Side-chain replacements in a minibinder against an Acinetobacter ChbG/HpnK family deacetylase

Target deacetylase: MAKVCYCADDFAMNAEISDAIIQLIEQGALQATSCMTQSDLWETAAAKLKPFSDRVDIGLHLNLTHTFASGNLVFPLPMLIVRAWSASLNRELITQCIEEQWDLFVSVLGKQPDFIDGHQHIHQFPFIRDILLQLLKEKKFTGWIRNLQQPINPPPYRFKTRMLSALGSNSLASVHDKFHRTLILSGFCLLKIAKISL

Starting 77-residue binder: MDVYLAVTDDGRVSLVVPDDDDDDPFDASASVEVDLEDVDVESFDLIKELLDELGLPGTVSVAASGDRIYFFLDFDQ

Predicted structure:
């Protein structure tokens, strides 16, 4: 039976986001979060997250586009898109970058990621996706990878659009992820409206 | 992002996500079937309240893995 879970991306990106995620986990509002392990805050933020490892899925949030003070490899997103689709990226450099982020995750949290996604969805880009899938095979990864399905109706700005996907059974392929609006919930009123709508 | 619950006459429940702020949720082009007993609206209200208080912008997307349906909150600026 399917269960709805709330996941927050970008753990460790900065202190405000990390503290918000921890508060939400403490309140039982989040069931998953994905981590940016190249952050200078990683070890300190992860120490707050680690006690929740049995309650919350903790993923690796792959980064190639956001600059941390650590001096990580960064590409401007438009250049990364062009070079990923044209296969003009350095395979060894990208592999090393992904392996370093993985190793930072495992060394600090003491386990493999429960799932993988990517900042600005870079894990779905051609070339990068292939490198990631090969690495995960070598690591004998048993978790899940966010959003590997093709878009059903690609928009003009499809690189900004999130895609709904699941490893194994892809029963939710019809869902569009073009939403940029604030969620509106009216508690019992929303549930009552939903029960009468068809 | 606006997310609604839609219940069909046969008791199936879907999450409905309209394409823009002005769309009627009953005319939306995207839906995800869920079990009503597994929907946690209280958690979503807590998330929205905290993000609003902190001034953290976000977008939402939906994915499934195994027997779970995930709402992903992205703080990308």
């Amino acid at each position: 039976m399917a269960k709805v879970c709330y996941c927050a991306d970008d753990f460790a990106m900065n202190a405000e986001i990390s503290d918000a995620i921890i508060q939400l986990i403490e309140q039982g509002a989040l069931q998953a979060t994905s981590c940016m392990t190249q952050s200078d805050l990683w070890e300190t933020a992860a120490a707050k997250l680690k006690p929740f490892s049995d309650r919350v899925d903790i993923g690796l949030h792959l980064n190639l586009t956001h600059t941390f003070a650590s001096g990580n490899l960064v590409f401007p997103l438009p250049m990364l898109i062009v070079r990923a689709w044209s296969a003009s990226l350095n395979r060894e450099l990208i592999t090393q970058c992904i392996e370093e982020q993985w190793d930072l995750f495992v060394s600090v949290l003491g386990k493999q990621p429960d799932f993988i996604d990517g900042h600005q969805h870079i894990h779905q880009f051609p070339f990068i996706r292939d490198i990631l899938l090969q690495l995960l095979k070598e690591k004998k990864f048993t978790g899940w990878i966010r959003n590997l399905q093709q878009p059903i109706n690609p928009p003009p700005y499809r690189f900004k659009t999130r895609m709904l996907s699941a490893l194994g059974s892809n029963s939710l392929a019809s869902v569009h992820d073009k939403f940029h609006r604030t969620l509106i919930l009216s508690g019992f009123c929303l549930l009552k409206i939903a029960k009468i709508s068809l | 992002m606006d997310v609604y619950l839609a219940v069909t006459d046969d008791g199936r429940v879907s999450l409905v996500v309209p394409d823009d702020d002005d769309d009627d949720p009953f005319d939306a082009s995207a839906s995800v079937e869920v079990d009503l007993e597994d929907v946690d609206v209280e958690s979503f209200d807590l998330i929205k309240e905290l993000l609003d208080e902190l001034g953290l912008p976000g977008t939402v997307s939906v994915a499934a893995s195994g027997d779970r349906i995930y709402f992903f909150l992205d703080f990308d600026q």

The target site includes a strand from Lys3 to Asp9, a helix bearing Ile17, Ile21 and Leu24, and loop residues such as Trp144 and Arg146. All structures and outcomes here are computed predictions, and none is measured. Replacements are always in the binder, and each mutant is built on and compared with the baseline, the best design so far. The starting binder has no reliable pose.

1. How does phenylalanine 26 to alanine with serine 29 to isoleucine, both in a loop, stack up against the baseline? Prediction: Roughly level. The pose stays uncertain, leaving no contacts to interpret, and neither replacement is kept.

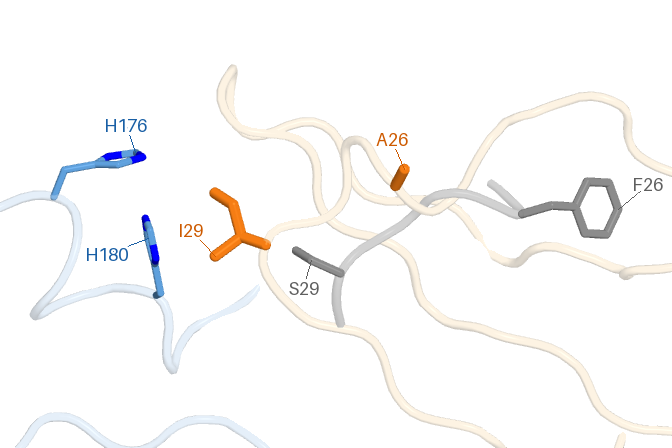
Phenylalanine 26 to alanine and serine 29 to isoleucine, with old side chains gray, new ones orange, and target His176 and His180 blue. Throughout, dashed lines are the polar contacts of just the one model drawn; the discussion ignores those that don't recur across predictions.

2. How does aspartate 19 to serine, in a loop, with leucine 73 to glycine, in the fifth strand, compare in affinity? Prediction: It falls short of the baseline. There is still no dependable pose, though glycine may destabilize the strand.

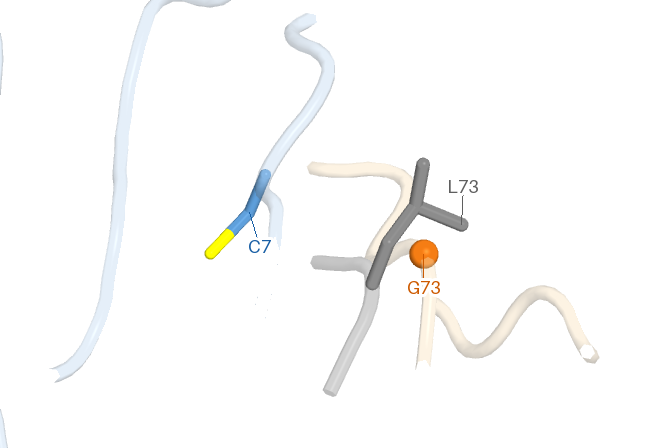
Leucine 73 to glycine, with target Cys7.

3. Does leucine 15 to phenylalanine, in the second strand, with leucine 73 to methionine improve the fit? Prediction: No, binding is about unchanged. These hydrophobic exchanges leave the placement unresolved, and the baseline stands.

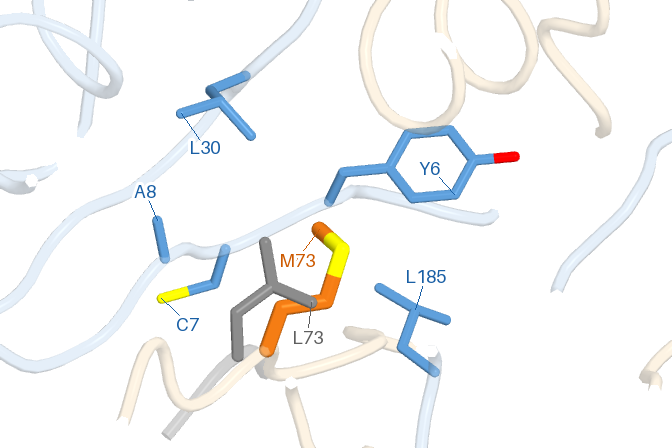
Leucine 73 to methionine, with target Tyr6, Cys7, Ala8 and Leu30.

4. How does glutamate 33 to phenylalanine, in the third strand, with leucine 73 to isoleucine fare against the baseline? Prediction: Ahead of it, and both carry forward. A pose emerges in which binder Ile73 makes backbone hydrogen bonds with target Cys7 and Asp9, while binder Phe33 finds no lasting partner. Beta-branched isoleucine favors strands and may encourage this pairing, although its effect is not isolated.

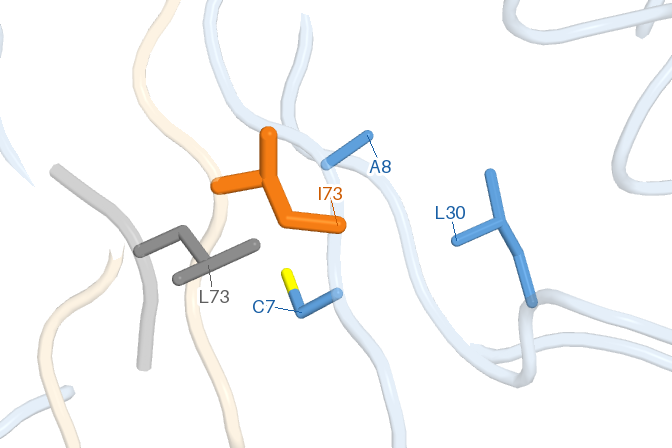
Leucine 73 to isoleucine, with target Cys7, Ala8 and Leu30.

5. In the third and fourth strands, binder Asp35 grazes target Met1 and binder Ser61 hydrogen-bonds to target Arg146. How does aspartate 35 to proline with serine 61 to glutamate compare in affinity? Prediction: It far outperforms the baseline and takes its place. In a new pose, binder Glu61 forms a salt bridge with target Arg146 and a hydrogen bond to target Asn147. Charge pairing plausibly helps, but the proline could contribute despite lacking steady contact.

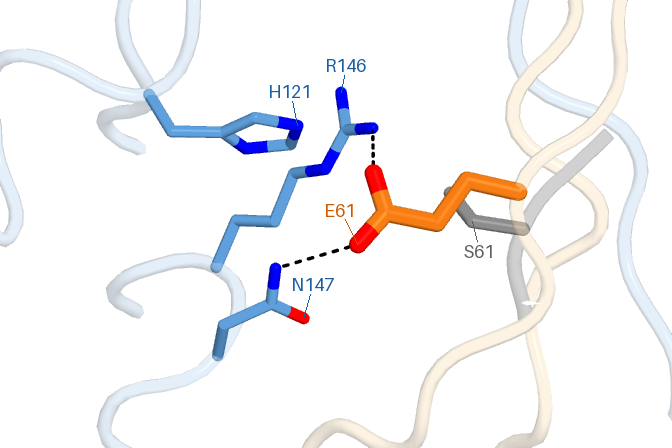
Serine 61 to glutamate, with target His121, Arg146 and Asn147.

6. Binder Phe71 pairs with the target strand and rests on its Val4 and Tyr6, while binder Phe72 meets target Cys7, Trp144 and Arg146. Does phenylalanine 71 to tyrosine with phenylalanine 72 to leucine improve complementarity? Prediction: No, binding worsens greatly. No reliable pose remains, perhaps because a hydroxyl is buried at 71 or aromatic surface is lost at 72.

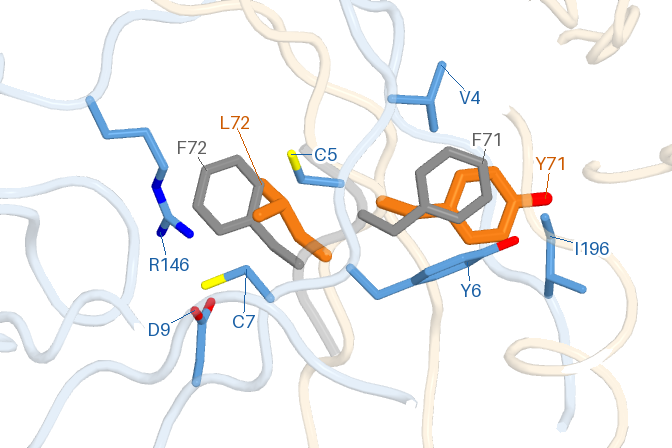
Phenylalanine 71 to tyrosine and phenylalanine 72 to leucine, with target Val4 through Cys7 and Arg146.

7. In the binder's loops, Leu36 lies against target Val175, and Pro57 has no regular partner. How does leucine 36 to aspartate with proline 57 to histidine stack up? Prediction: Far behind the baseline. The pose changes, and neither new residue holds a contact. Trading a hydrophobic contact for a charge may be costly, as may losing proline's rigidity.

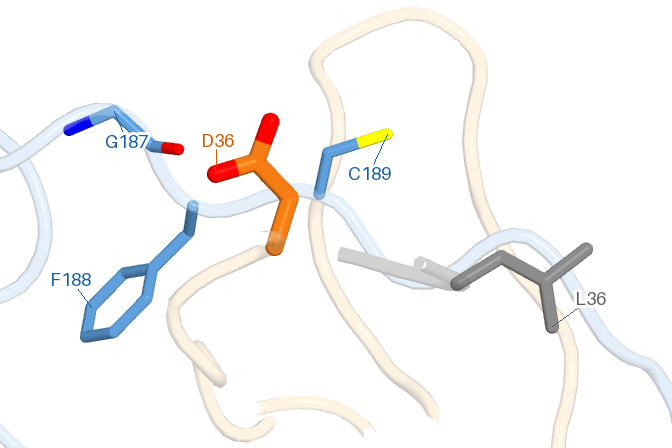
Leucine 36 to aspartate, with target Gly187, Phe188 and Cys189.

8. Binder loop residue Val17 brushes target Phe159, and Phe44 in the binder's helix sits against target Tyr6 and Thr182. What does valine 17 to isoleucine with phenylalanine 44 to arginine do to affinity? Prediction: It falls far short of the baseline. The binder can no longer be placed with confidence, possibly because charged arginine substitutes poorly for aromatic packing.

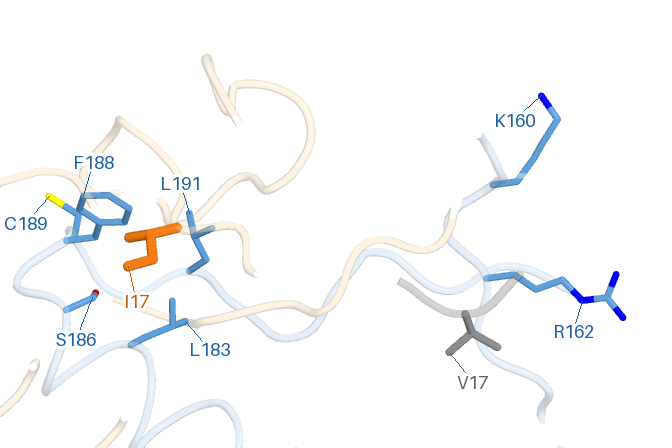
Valine 17 to isoleucine, with target Lys160, Arg162 and Phe188.

9. Binder Asp2, in a loop, has no steady contact, and the helix's Val39 grazes target Tyr6 and Lys178. Binder Phe71 covers target Val4 and Tyr6. Do aspartate 2 to lysine, valine 39 to glutamate and phenylalanine 71 to isoleucine improve the fit? Prediction: Yes, binding improves greatly, and all three carry forward. The pose changes, yet binder Ile71 keeps those packing partners and the backbone bonds to target Cys5 and Cys7. A compact strand-forming residue may fit better, though the two new charges, which lack steady contacts, could act indirectly.

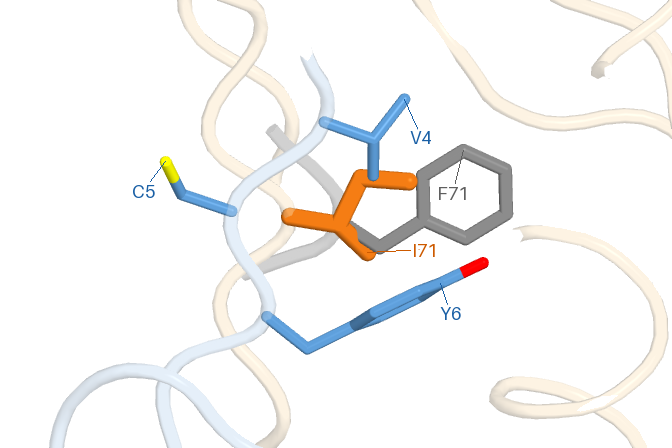
Phenylalanine 71 to isoleucine, with target Val4, Cys5 and Tyr6.

10. Binder loop residue Asp10 has no lasting contact, while binder Ile71 lies on target Val4 and Tyr6. How does aspartate 10 to glutamate with isoleucine 71 to lysine fare? Prediction: Far behind the baseline. The pose becomes uncertain, probably because this hydrophobic patch cannot compensate a charge.

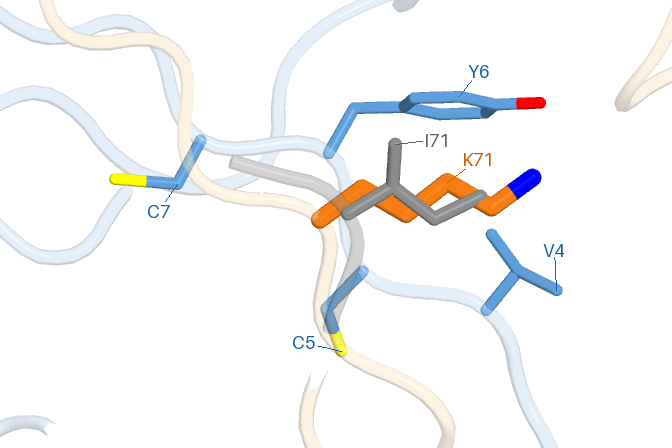
Isoleucine 71 to lysine, with target Val4 through Cys7.

11. Binder Ser14, in the second strand, has no steady partner, and binder loop residue Glu37 leans on target Met1. How does serine 14 to lysine with glutamate 37 to serine compare in affinity? Prediction: It falls short of the baseline. The pose shifts and the lysine reaches target Leu191, which may not offset the contact lost at 37.

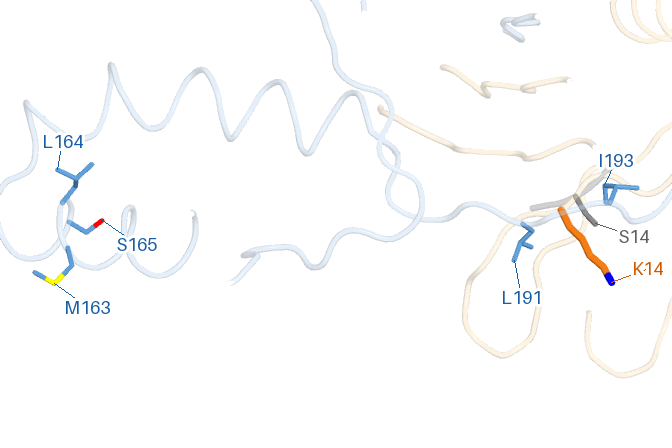
Serine 14 to lysine, with target Met163, Leu191 and Ile193.

12. Binder helix residue Val41 skims target Tyr6, and binder Glu61 pairs with target Arg146. Does valine 41 to isoleucine with glutamate 61 to tyrosine improve complementarity? Prediction: No, binding worsens. In a shifted pose, the tyrosine packs against and hydrogen-bonds to target His121, the isoleucine has no steady contact, and binder Glu37 leaves target Met1. Losing the salt bridge likely outweighs the gain.

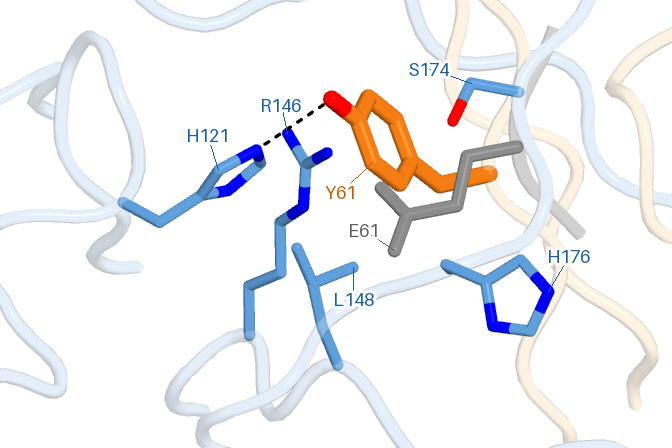
Glutamate 61 to tyrosine, with target His121 and Arg146.

13. Binder Ile71 lies along the target strand. Binder loop residue Asp76 touches target Met13 and His119 and makes a backbone hydrogen bond to target Asp10, despite their like charges. How does isoleucine 71 to phenylalanine with aspartate 76 to leucine stack up? Prediction: Far behind the baseline. In a different pose, position 71 keeps its partners, while the leucine meets target Met13 and Ile17 without the hydrogen bond. Either that loss or the bulkier ring could be responsible.

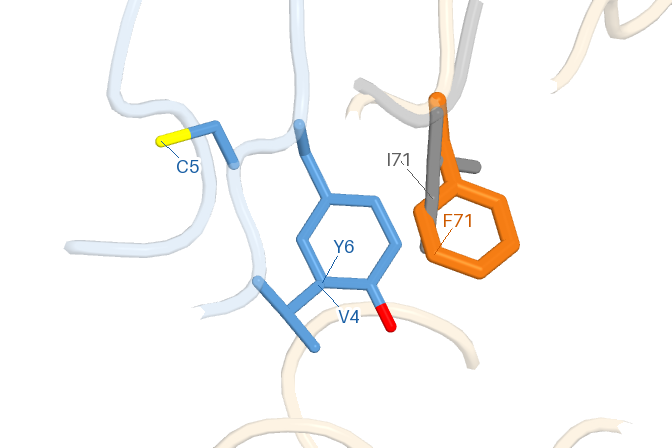
Isoleucine 71 to phenylalanine, with target Val4, Cys5 and Tyr6.

14. Binder helix residue Asp40 touches target Val4 and makes a backbone hydrogen bond to target Tyr6. Binder Tyr70 rests on target Cys5 and Trp144. How does aspartate 40 to alanine with tyrosine 70 to histidine compare in affinity? Prediction: It falls far below the baseline. The pose changes, but both positions keep their partners, so these contacts do not explain the drop.

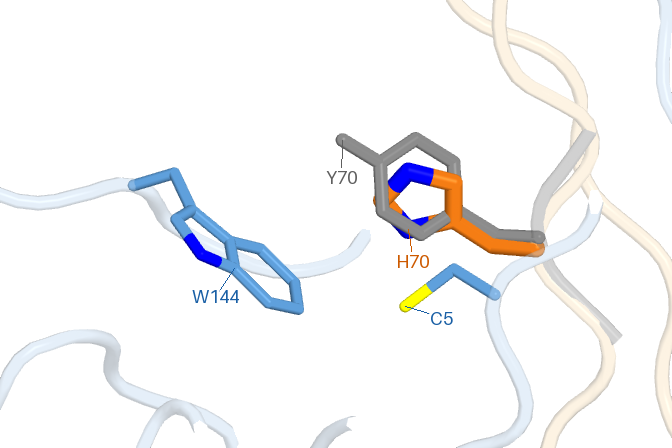
Tyrosine 70 to histidine, with target Cys5 and Trp144.

15. Binder Leu5, in the first strand, brushes target Met1, and binder loop residue Phe75 nestles among target Ala8, Ile17, Ile21 and Leu24. Does leucine 5 to tryptophan with phenylalanine 75 to tryptophan improve the fit? Prediction: No, binding worsens sharply. Binder Trp5 reaches target Ile196, binder Trp75 adds target Ala20 and a backbone hydrogen bond to target Asp9, and binder Asp74 gains a salt bridge with target Arg146. However, the shifted pose separates binder Ile73 from target Tyr6 and binder Asp76 from target Met13, suggesting that extra bulk disturbs the surrounding fit.

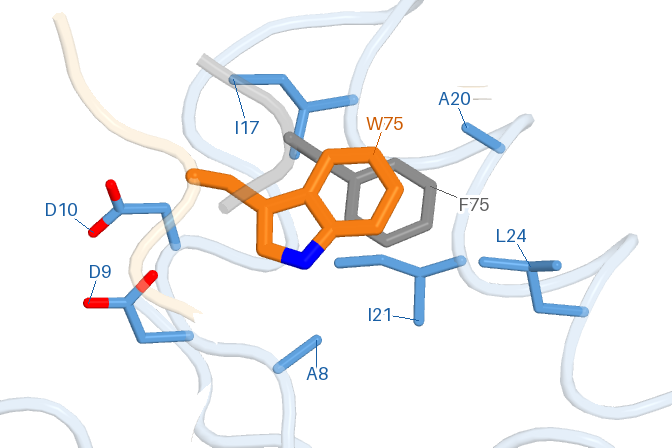
Phenylalanine 75 to tryptophan, with target Ala8, Ile17, Ala20, Ile21 and Leu24.

16. Binder Leu5 grazes target Met1, and binder Ser65, in the fourth strand, skims target Ile184 and Phe188. How does leucine 5 to glycine with serine 65 to lysine fare? Prediction: Behind the baseline. The pose changes, with the lysine against target Trp144 and the glycine lacking steady contact. Glycine may weaken the binder's own sheet.

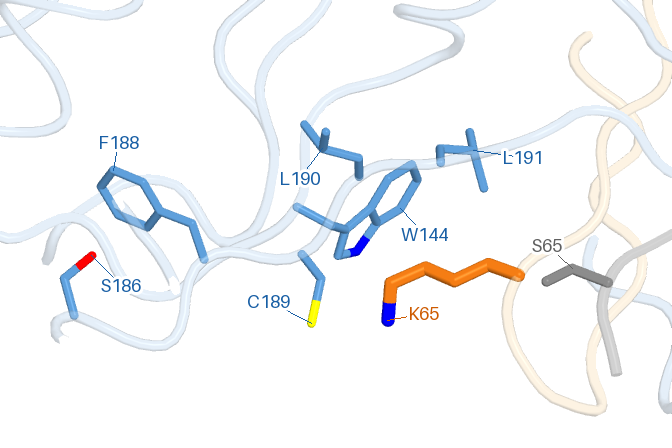
Serine 65 to lysine, with target Trp144 and Phe188.

17. Binder Ala63 has no steady partner, binder Ser65 skims target Ile184 and Phe188, and binder Asp76 hydrogen-bonds to target Asp10. How do alanine 63 to glutamate, serine 65 to aspartate and aspartate 76 to leucine affect affinity? Prediction: The mutant falls short of the baseline. As the pose shifts, binder Glu63 grazes target Arg146 and Asn147, binder Asp65 loses contact, and binder Glu61 hydrogen-bonds to target His121. The leucine touches target Asp10, Met13 and Ile17 but again lacks the backbone hydrogen bond, a possible cost.

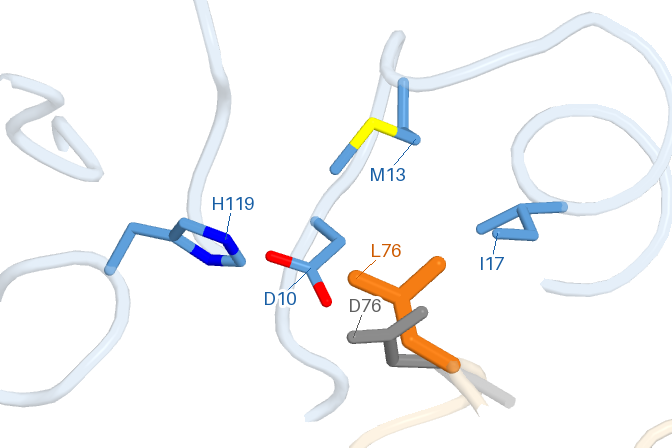
Aspartate 76 to leucine, with target Asp10, Met13, Ile17 and His119.

18. Binder Ile69 touches target Ala2 and pairs with the backbone of target Lys3 and Cys5. Binder Phe72 meets target Cys7, Trp144 and Arg146. Does isoleucine 69 to leucine with phenylalanine 72 to tyrosine improve complementarity? Prediction: No, binding worsens greatly. The pairing survives in a different pose, but these positions lose target Ala2 and Trp144, suggesting that exact side-chain shape matters.

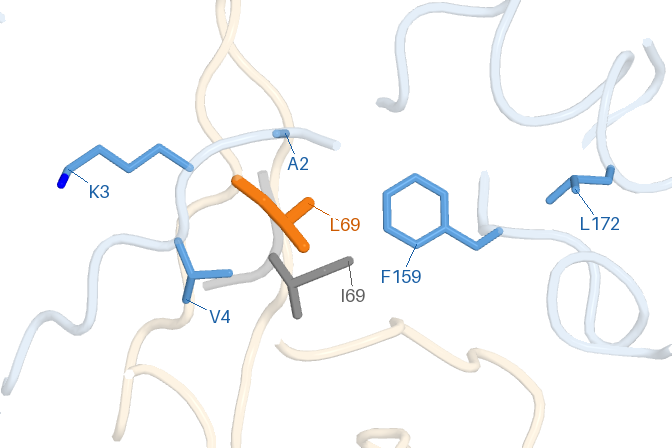
Isoleucine 69 to leucine, with target Ala2, Lys3 and Val4.

The best design is mutant 9, with a confident modelled interface and far better predicted binding than the start. It carries Lys2, Phe33, Pro35, Glu39, Glu61, Ile71 and Ile73.

Final binder: MKVYLAVTDDGRVSLVVPDDDDDDPFDASASVFVPLEDEDVESFDLIKELLDELGLPGTVEVAASGDRIYIFIDFDQ

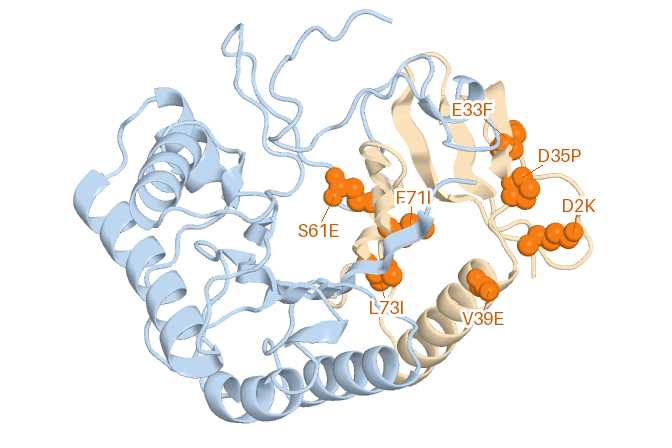
The final complex, with the target pale blue, the binder pale orange and side chains that differ from the start as orange spheres.

What does this target want from a binder? The predictions favor a strand that pairs with target Lys3 through Asp9, with isoleucine at binder positions 69, 71 and 73, and binder Tyr70 and Phe72 facing target Trp144. They also favor binder Glu61 beside target Arg146, binder Phe75 against the target helix, and binder Asp76 with its backbone hydrogen bond. In the binder's helix, Phe44 and Ile47 cover target Tyr6, while Leu46 and Leu50 reach the target helix, though of these four only Phe44 is varied.

The predictions disfavor charge at binder positions 44 and 71, added hydroxyls at 71 and 72, extra bulk at 75, and glycine in strands. Because every mutant combines replacements, each of these preferences remains an inference.